# Fitting a minibinder to a charged face of an ArsR regulator

An arginine offers a binder a positive tip that can pair with an acid and a hydrocarbon stem that can rest against a nonpolar side chain. The site on this bacterial ArsR-family transcriptional regulator mixed several arginines with serines, a histidine, an aspartate and a small hydrophobic patch, so the problem was how to divide the binder's surface among charge, hydrogen bonding and packing.

Target sequence: MDICAIKCINEKKVKETVKTIPKQKDIGQMADIFKALSDPSRLKIVLALLNQEHCVCDIAVICNQTDSAISHQLRILRTLKIVKNRREGKIIYYSIDDEHVTSLINMSLDHVRH

Starting minibinder, 68 residues: PYRELLRIIRENADDPRMRPLTDHFTSFLKDVFPDFSGFDEELEEGFDEFDLYTVRLYFNDARRILNQ

Co-folded model of the target and the binder:
Amino acid sequence: MDICAIKCINEKKVKETVKTIPKQKDIGQMADIFKALSDPSRLKIVLALLNQEHCVCDIAVICNQTDSAISHQLRILRTLKIVKNRREGKIIYYSIDDEHVTSLINMSLDHVRH
Amino acid sequence: PYRELLRIIRENADDPRMRPLTDHFTSFLKDVFPDFSGFDEELEEGFDEFDLYTVRLYFNDARRILNQ
């Protein structure tokens, strides 16, 4: 289909926009984050951590899943820097990695509620 | 905890209650070891502290399944 092949390319605007496109590495990392969050089970874990940290066992209760399943999902999220952890004795606590992630999740939630 | 879990999986390979756990644990191992090719006792040396914690949780779940 050649709808734009007729005469509509604005080369100046195209060149300006191409300069704004992030590097392929950044695009790939962004895509990985959205792919991870597209799974409803993983998204629910992130939502559970939005306002306070929780240990693995508590997240498992909140999400109605086994401790092992939750711990595996948290590993995926931590690798992508969506969540972070800290150890206090024998207990591992999870929280959102930073405010950028919190803002992304909150904006998504606000959008679907409007 | 990894070698102990492997013994439980091998000893109970024909128990259908164990299949979901074994499948989920295999999925976890593939995430930890991108070149995963099968259950190998030497994999234990490649786990970090966090991954060993997750392995212990799988072991606890296996014990719960078999005590039902």

All structures and outcomes here came from computation, and none from measurement.

The binder approached with helices 2 and 4. On helix 2, F28 lay against target H72 and R75, D31 hydrogen-bonded to both, and V32 touched the arginine. On helix 4, E49 and D51 formed salt bridges with target R87 and R75, respectively, while F50 and Y53 met target I92. Farther along, T54, L57, Y58 and D61 covered the stretch containing target D67, S68 and S71.

Each trial mutated the incumbent, meaning the best design so far, and was compared with it. All mutations were in the binder.

## The contacts around target R75

Trial 1 introduced D31P/F50K/D51E, and computed binding went down sharply. The variant could not be placed reliably on the target, so its contacts were unknown. Proline may have distorted helix 2 while removing the side chain that bonded to target H72. Lysine brought positive charge toward the target's arginines, and glutamate lengthened the acid paired with target R75. Any of these could have contributed.

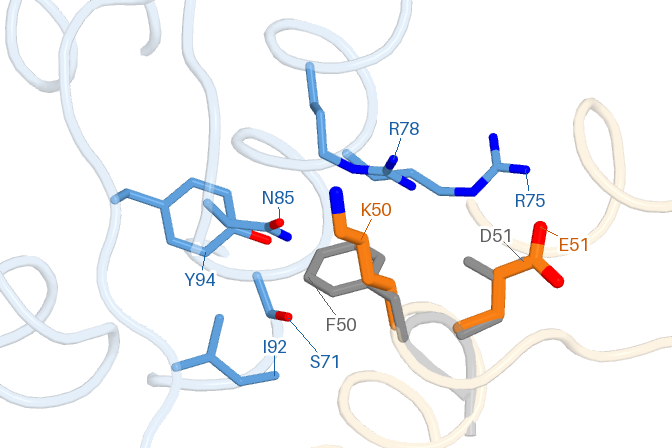
F50K/D51E laid onto the incumbent's pose near target R75, R78 and I92, with old side chains gray, new ones orange and target residues blue. Each close-up shows one of several predicted models, with close polar atoms joined by dashes; some don't hold up in repeat predictions, and the text doesn't count them.

With V32L/D51E/L57A in trial 2, computed binding again fell a long way. No dependable arrangement of the complex emerged. The mutations enlarged both a nonpolar and an acidic partner of target R75 and trimmed the leucine resting on target D67 and S68. Crowding and lost packing were both plausible, but the trial could not separate them.

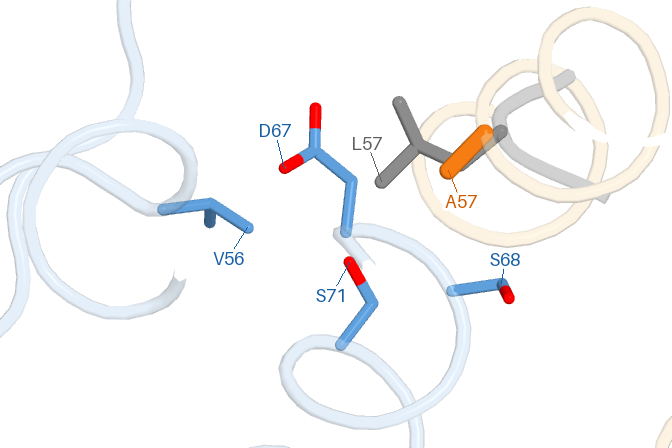
L57A beside target V56, D67, S68 and S71.

Trial 3, E49M/F50H/D51L, produced a large drop in computed binding. Methionine and leucine could not replace the salt bridges to target R87 and R75, and histidine made the ring beside target I92 more polar. Removing acids opposite a basic surface seemed a likely cost, although the variant's position was too uncertain to confirm it.

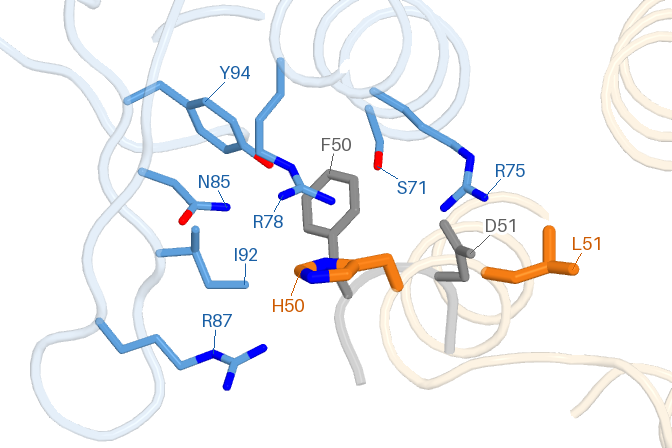
F50H/D51L with target R75, R78, R87 and I92.

Computed binding went far down with F28L/D48Y/T54G in trial 4, and the model settled on no trustworthy fit. Binder F28 lost its ring, and loop residue D48, which had only grazed target R78, became bulky and neutral. Glycine removed the side chain with which T54 both touched and hydrogen-bonded to target S71, and it may also have loosened helix 4.

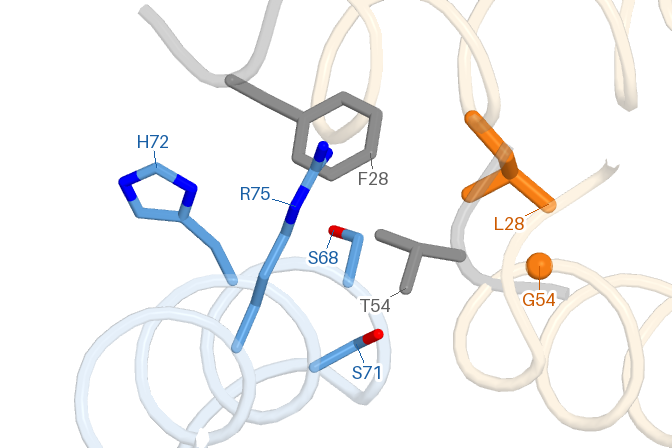
F28L/T54G near target S68, S71, H72 and R75.

Trial 5 combined V32W/F50L/T54L, which lowered computed binding steeply. Tryptophan demanded much more room than valine beside target R75, leucine replaced the ring against target I92, and position 54 lost the hydroxyl suited to target S71. Without a reliable bound structure, no single mutation could be blamed.

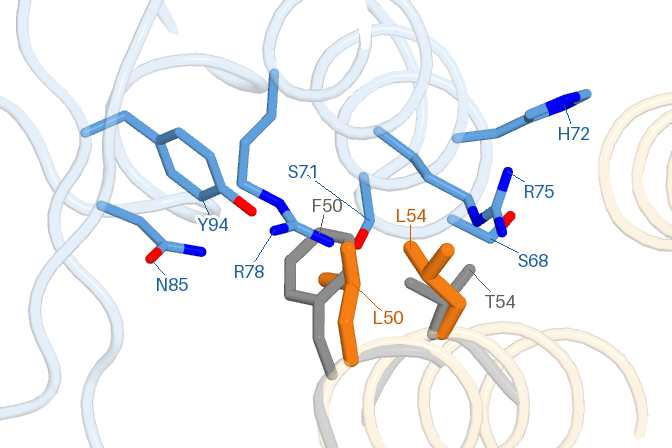
F50L/T54L overlaid on the incumbent's pose, with target S71, H72, R75 and R78.

In trial 6, F28M alone sent computed binding far down. Methionine was still hydrophobic, yet the binder no longer had a well-defined place on the target. This suggested that the flat, rigid phenylalanine ring supported target H72 and R75 in a way that a flexible chain could not.

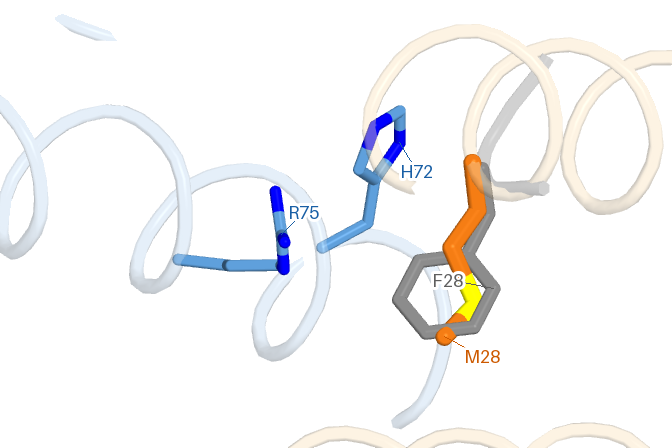
F28M next to target H72 and R75.

## Opposite target R78 and the strands

Trial 7 made the single mutation F50D, and computed binding went up. The old phenylalanine, early in helix 4, had leaned on target I92. Aspartate instead lay against target R78, formed salt bridges with target R78 and R87, and hydrogen-bonded to target N85. Elsewhere, binder E49 gained packing against target R87, and binder D61 gained a hydrogen bond to the backbone of target S68.

A small acid plausibly suited these polar, basic surroundings, though the benefit could have come from removing the bulky ring as well as from adding charge. F50D was carried forward in the new incumbent.

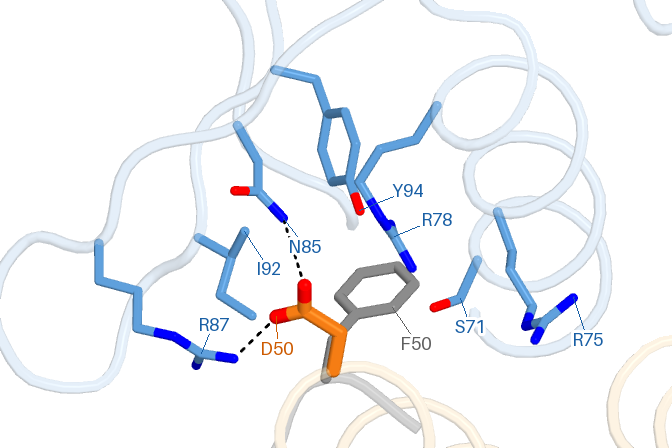
F50D among target R78, N85, R87 and I92.

## Helix 2 beside target H72

Computed binding rose in trial 8 with H24D/T26I/S27G. Binder H24 had only brushed target H72, whereas D24 hydrogen-bonded to it, and binder Y58 gained a bond to the same histidine. Position 26 had no lasting target contact before or after, and position 27 remained at the fringe of target H72.

A carboxylate can readily accept a hydrogen bond from histidine, making D24 a reasonable explanation, but it was never tested alone. All three mutations joined the incumbent.

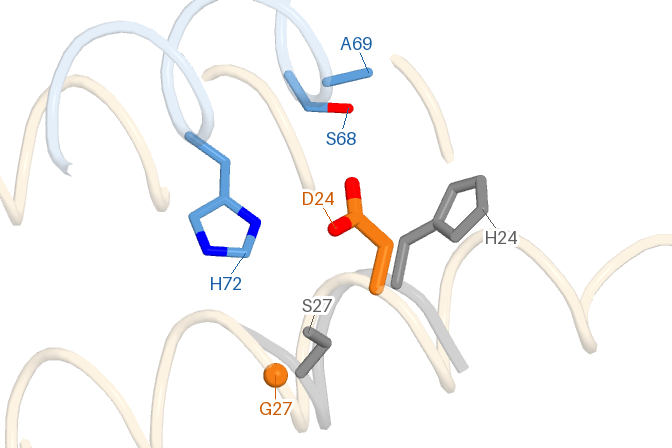
H24D/S27G near target S68, A69 and H72.

## Along helix 4

Trial 9 tested E49R/D51N/Y53V, and computed binding dropped heavily. No credible docking remained to inspect. Arginine put a like charge where E49 had paired with target R87, and asparagine neutralized the partner of target R75. Valine shortened the side chain that had reached target V56 and I92. As in trial 3, losing both acids accompanied a large decline, with another mutation clouding the cause.

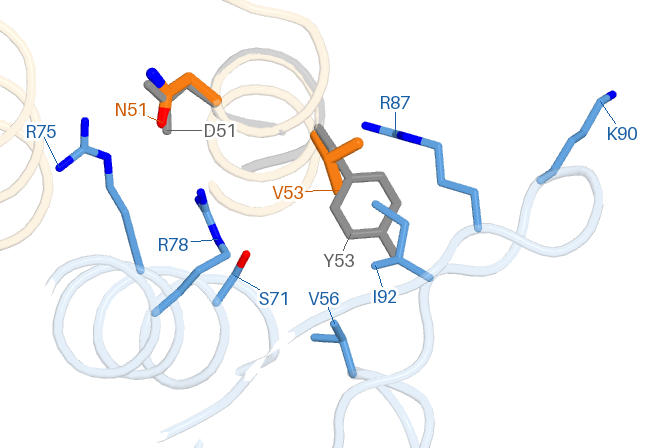
D51N/Y53V placed on the incumbent's pose, with target V56, R75, R87 and I92.

A13E/E42S/D50L left computed binding about level in trial 10, and the incumbent stayed. Binder positions 13, in a loop, and 42, in helix 3, made no persistent target contact in either form. L50 still rested on target R78 but gave up the salt bridges and the hydrogen bond to target N85.

Unless the other mutations compensated, charge at position 50 was therefore dispensable, perhaps because leucine packed adequately along the arginine. Prominent contacts in a model need not be essential ones.

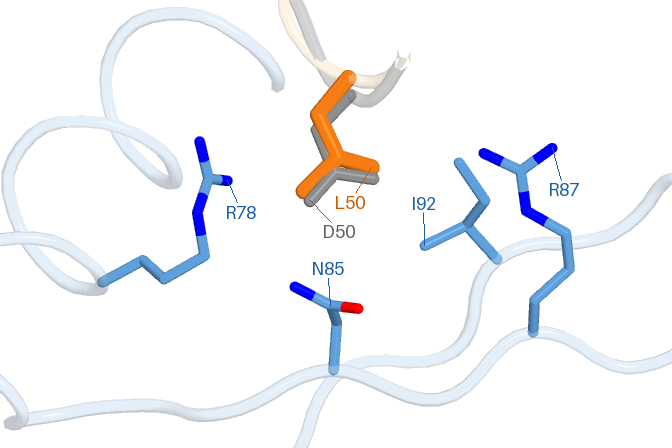
D50L facing target R78, N85, R87 and I92.

Trial 11, D61H, brought computed binding down by a wide margin. The aspartate had hydrogen-bonded to both the side chain and the backbone of target S68, while the histidine variant had no reliable placement. A compact carboxylate apparently fitted this spot near the start of a target helix, where a larger, mostly neutral ring may not have reproduced the geometry.

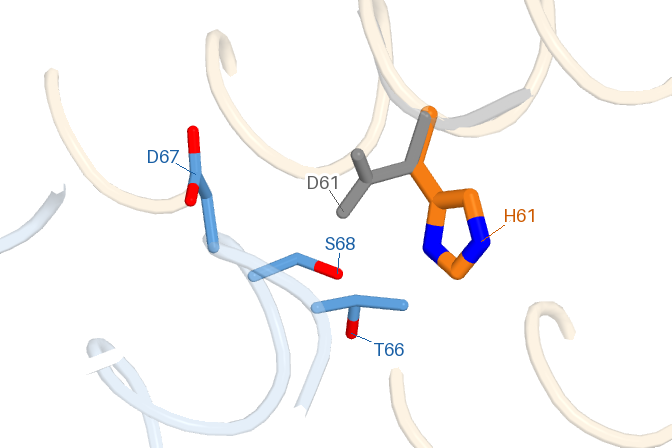
D61H superimposed on the incumbent's pose beside target T66, D67 and S68.

After L57K in trial 12, computed binding went down. Lysine kept leucine's contacts with target D67 and S68 and even added a salt bridge to that aspartate, so the contacts alone did not explain the loss. One possibility was that pulling the charged groups away from water cost more than their pairing returned.

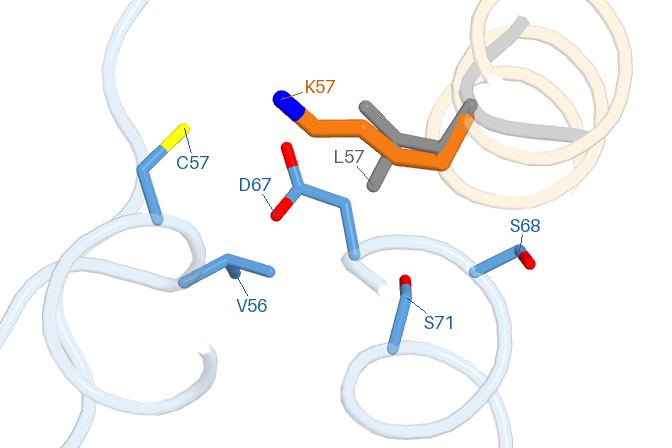
L57K with target V56, D67, S68 and S71.

## Away from the contact surface

Trial 13 introduced M18L/L29M/S37E and raised computed binding. Binder positions 18 and 29 sat in helix 2 and position 37 in a loop, and none consistently touched the target before or after. The contacts thus offered no explanation, although altered internal packing or added negative charge might have mattered. The three were carried forward together.

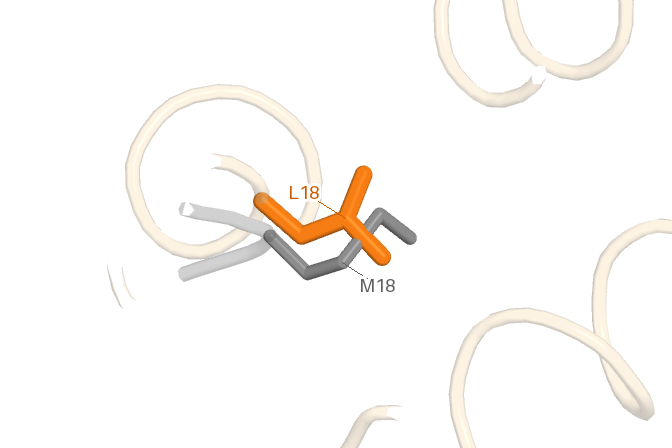
M18L in the binder, with no target residue near enough to be drawn.

## Across helices 2 and 4

Computed binding declined with D31S in trial 14. The incumbent's aspartate hydrogen-bonded to target H72, whereas serine bonded to target R75 through its side chain and backbone. The new bonds apparently did not make up for losing the histidine contact, the negative charge, or both.

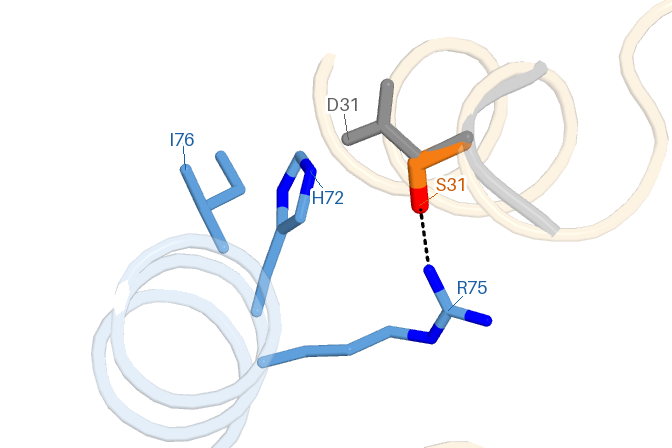
D31S beside target H72, R75 and I76.

Trial 15, P1W/Y53D/L57A, drove computed binding far down. Binder position 1 still had no stable target contact. D53 kept touching target I92 and added a salt bridge to target R87, A57 still met target D67 and S68, and a close approach of like charges between binder D61 and target D67 disappeared.

These seemingly harmless or helpful changes did not account for the result. The smaller side chains may have buried much less nonpolar surface while touching the same neighbors.

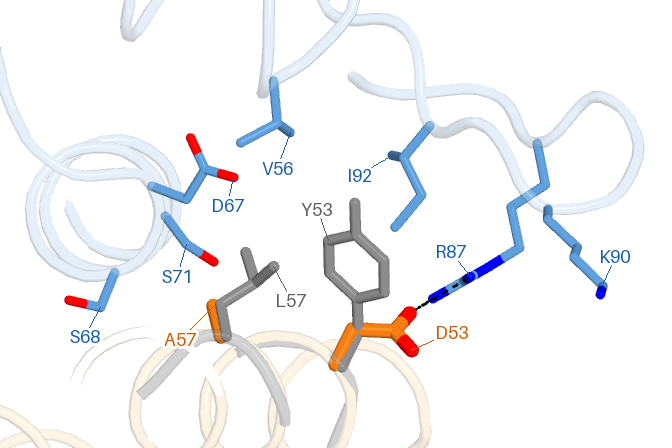
Y53D/L57A near target V56, D67, S68, R87 and I92.

With F28W/D51E/Y53L in trial 16, computed binding fell greatly, and the complex could not be modelled with confidence. The mutations enlarged the ring against target H72 and R75, lengthened the acid paired with that arginine, and removed the ring beside target I92. Every variant containing D51E fared badly, but none isolated it.

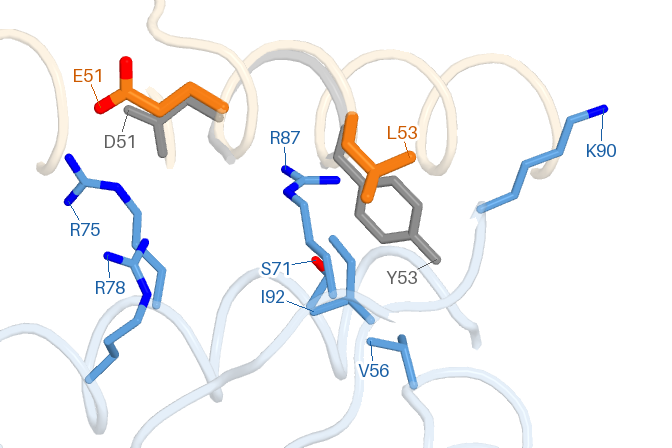
D51E/Y53L laid onto the incumbent's pose, with target V56, R75, R87 and I92.

## The whole interface

The best design was the incumbent from trial 13, carrying M18L/H24D/T26I/S27G/L29M/S37E/F50D. Its computed binding was far above that of the start, and its interface was predicted with confidence.

Final sequence: PYRELLRIIRENADDPRLRPLTDDFIGFMKDVFPDFEGFDEELEEGFDEDDLYTVRLYFNDARRILNQ

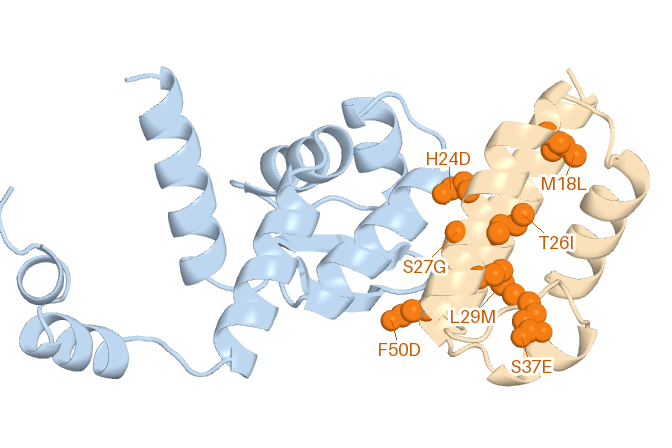
The final complex, with the target pale blue, the binder pale orange and side chains that differ from the start as orange spheres.

The predictions most directly favored phenylalanine at binder position 28 against target H72 and R75, aspartate at 31 for target H72, leucine at 57 over target D67 and S68, and aspartate at 61 for target S68, despite the nearby like charge. At position 50, facing target R78, they preferred aspartate to phenylalanine, though leucine did about as well in one combination.

Less directly, combined mutations supported binder E49 and D51 as acids for target R87 and R75, and D24 as a hydrogen-bond partner for target H72. They also favored keeping compact V32 against target R75, aromatic Y53 against target I92, and the hydroxyl of T54 beside target S71. Binder Y58 linked target S68 and H72 but was never varied.

The predictions argued against placing positive charge opposite the arginines, stripping away the acids at 49 and 51, or giving up well-fitted nonpolar bulk merely to add a salt bridge.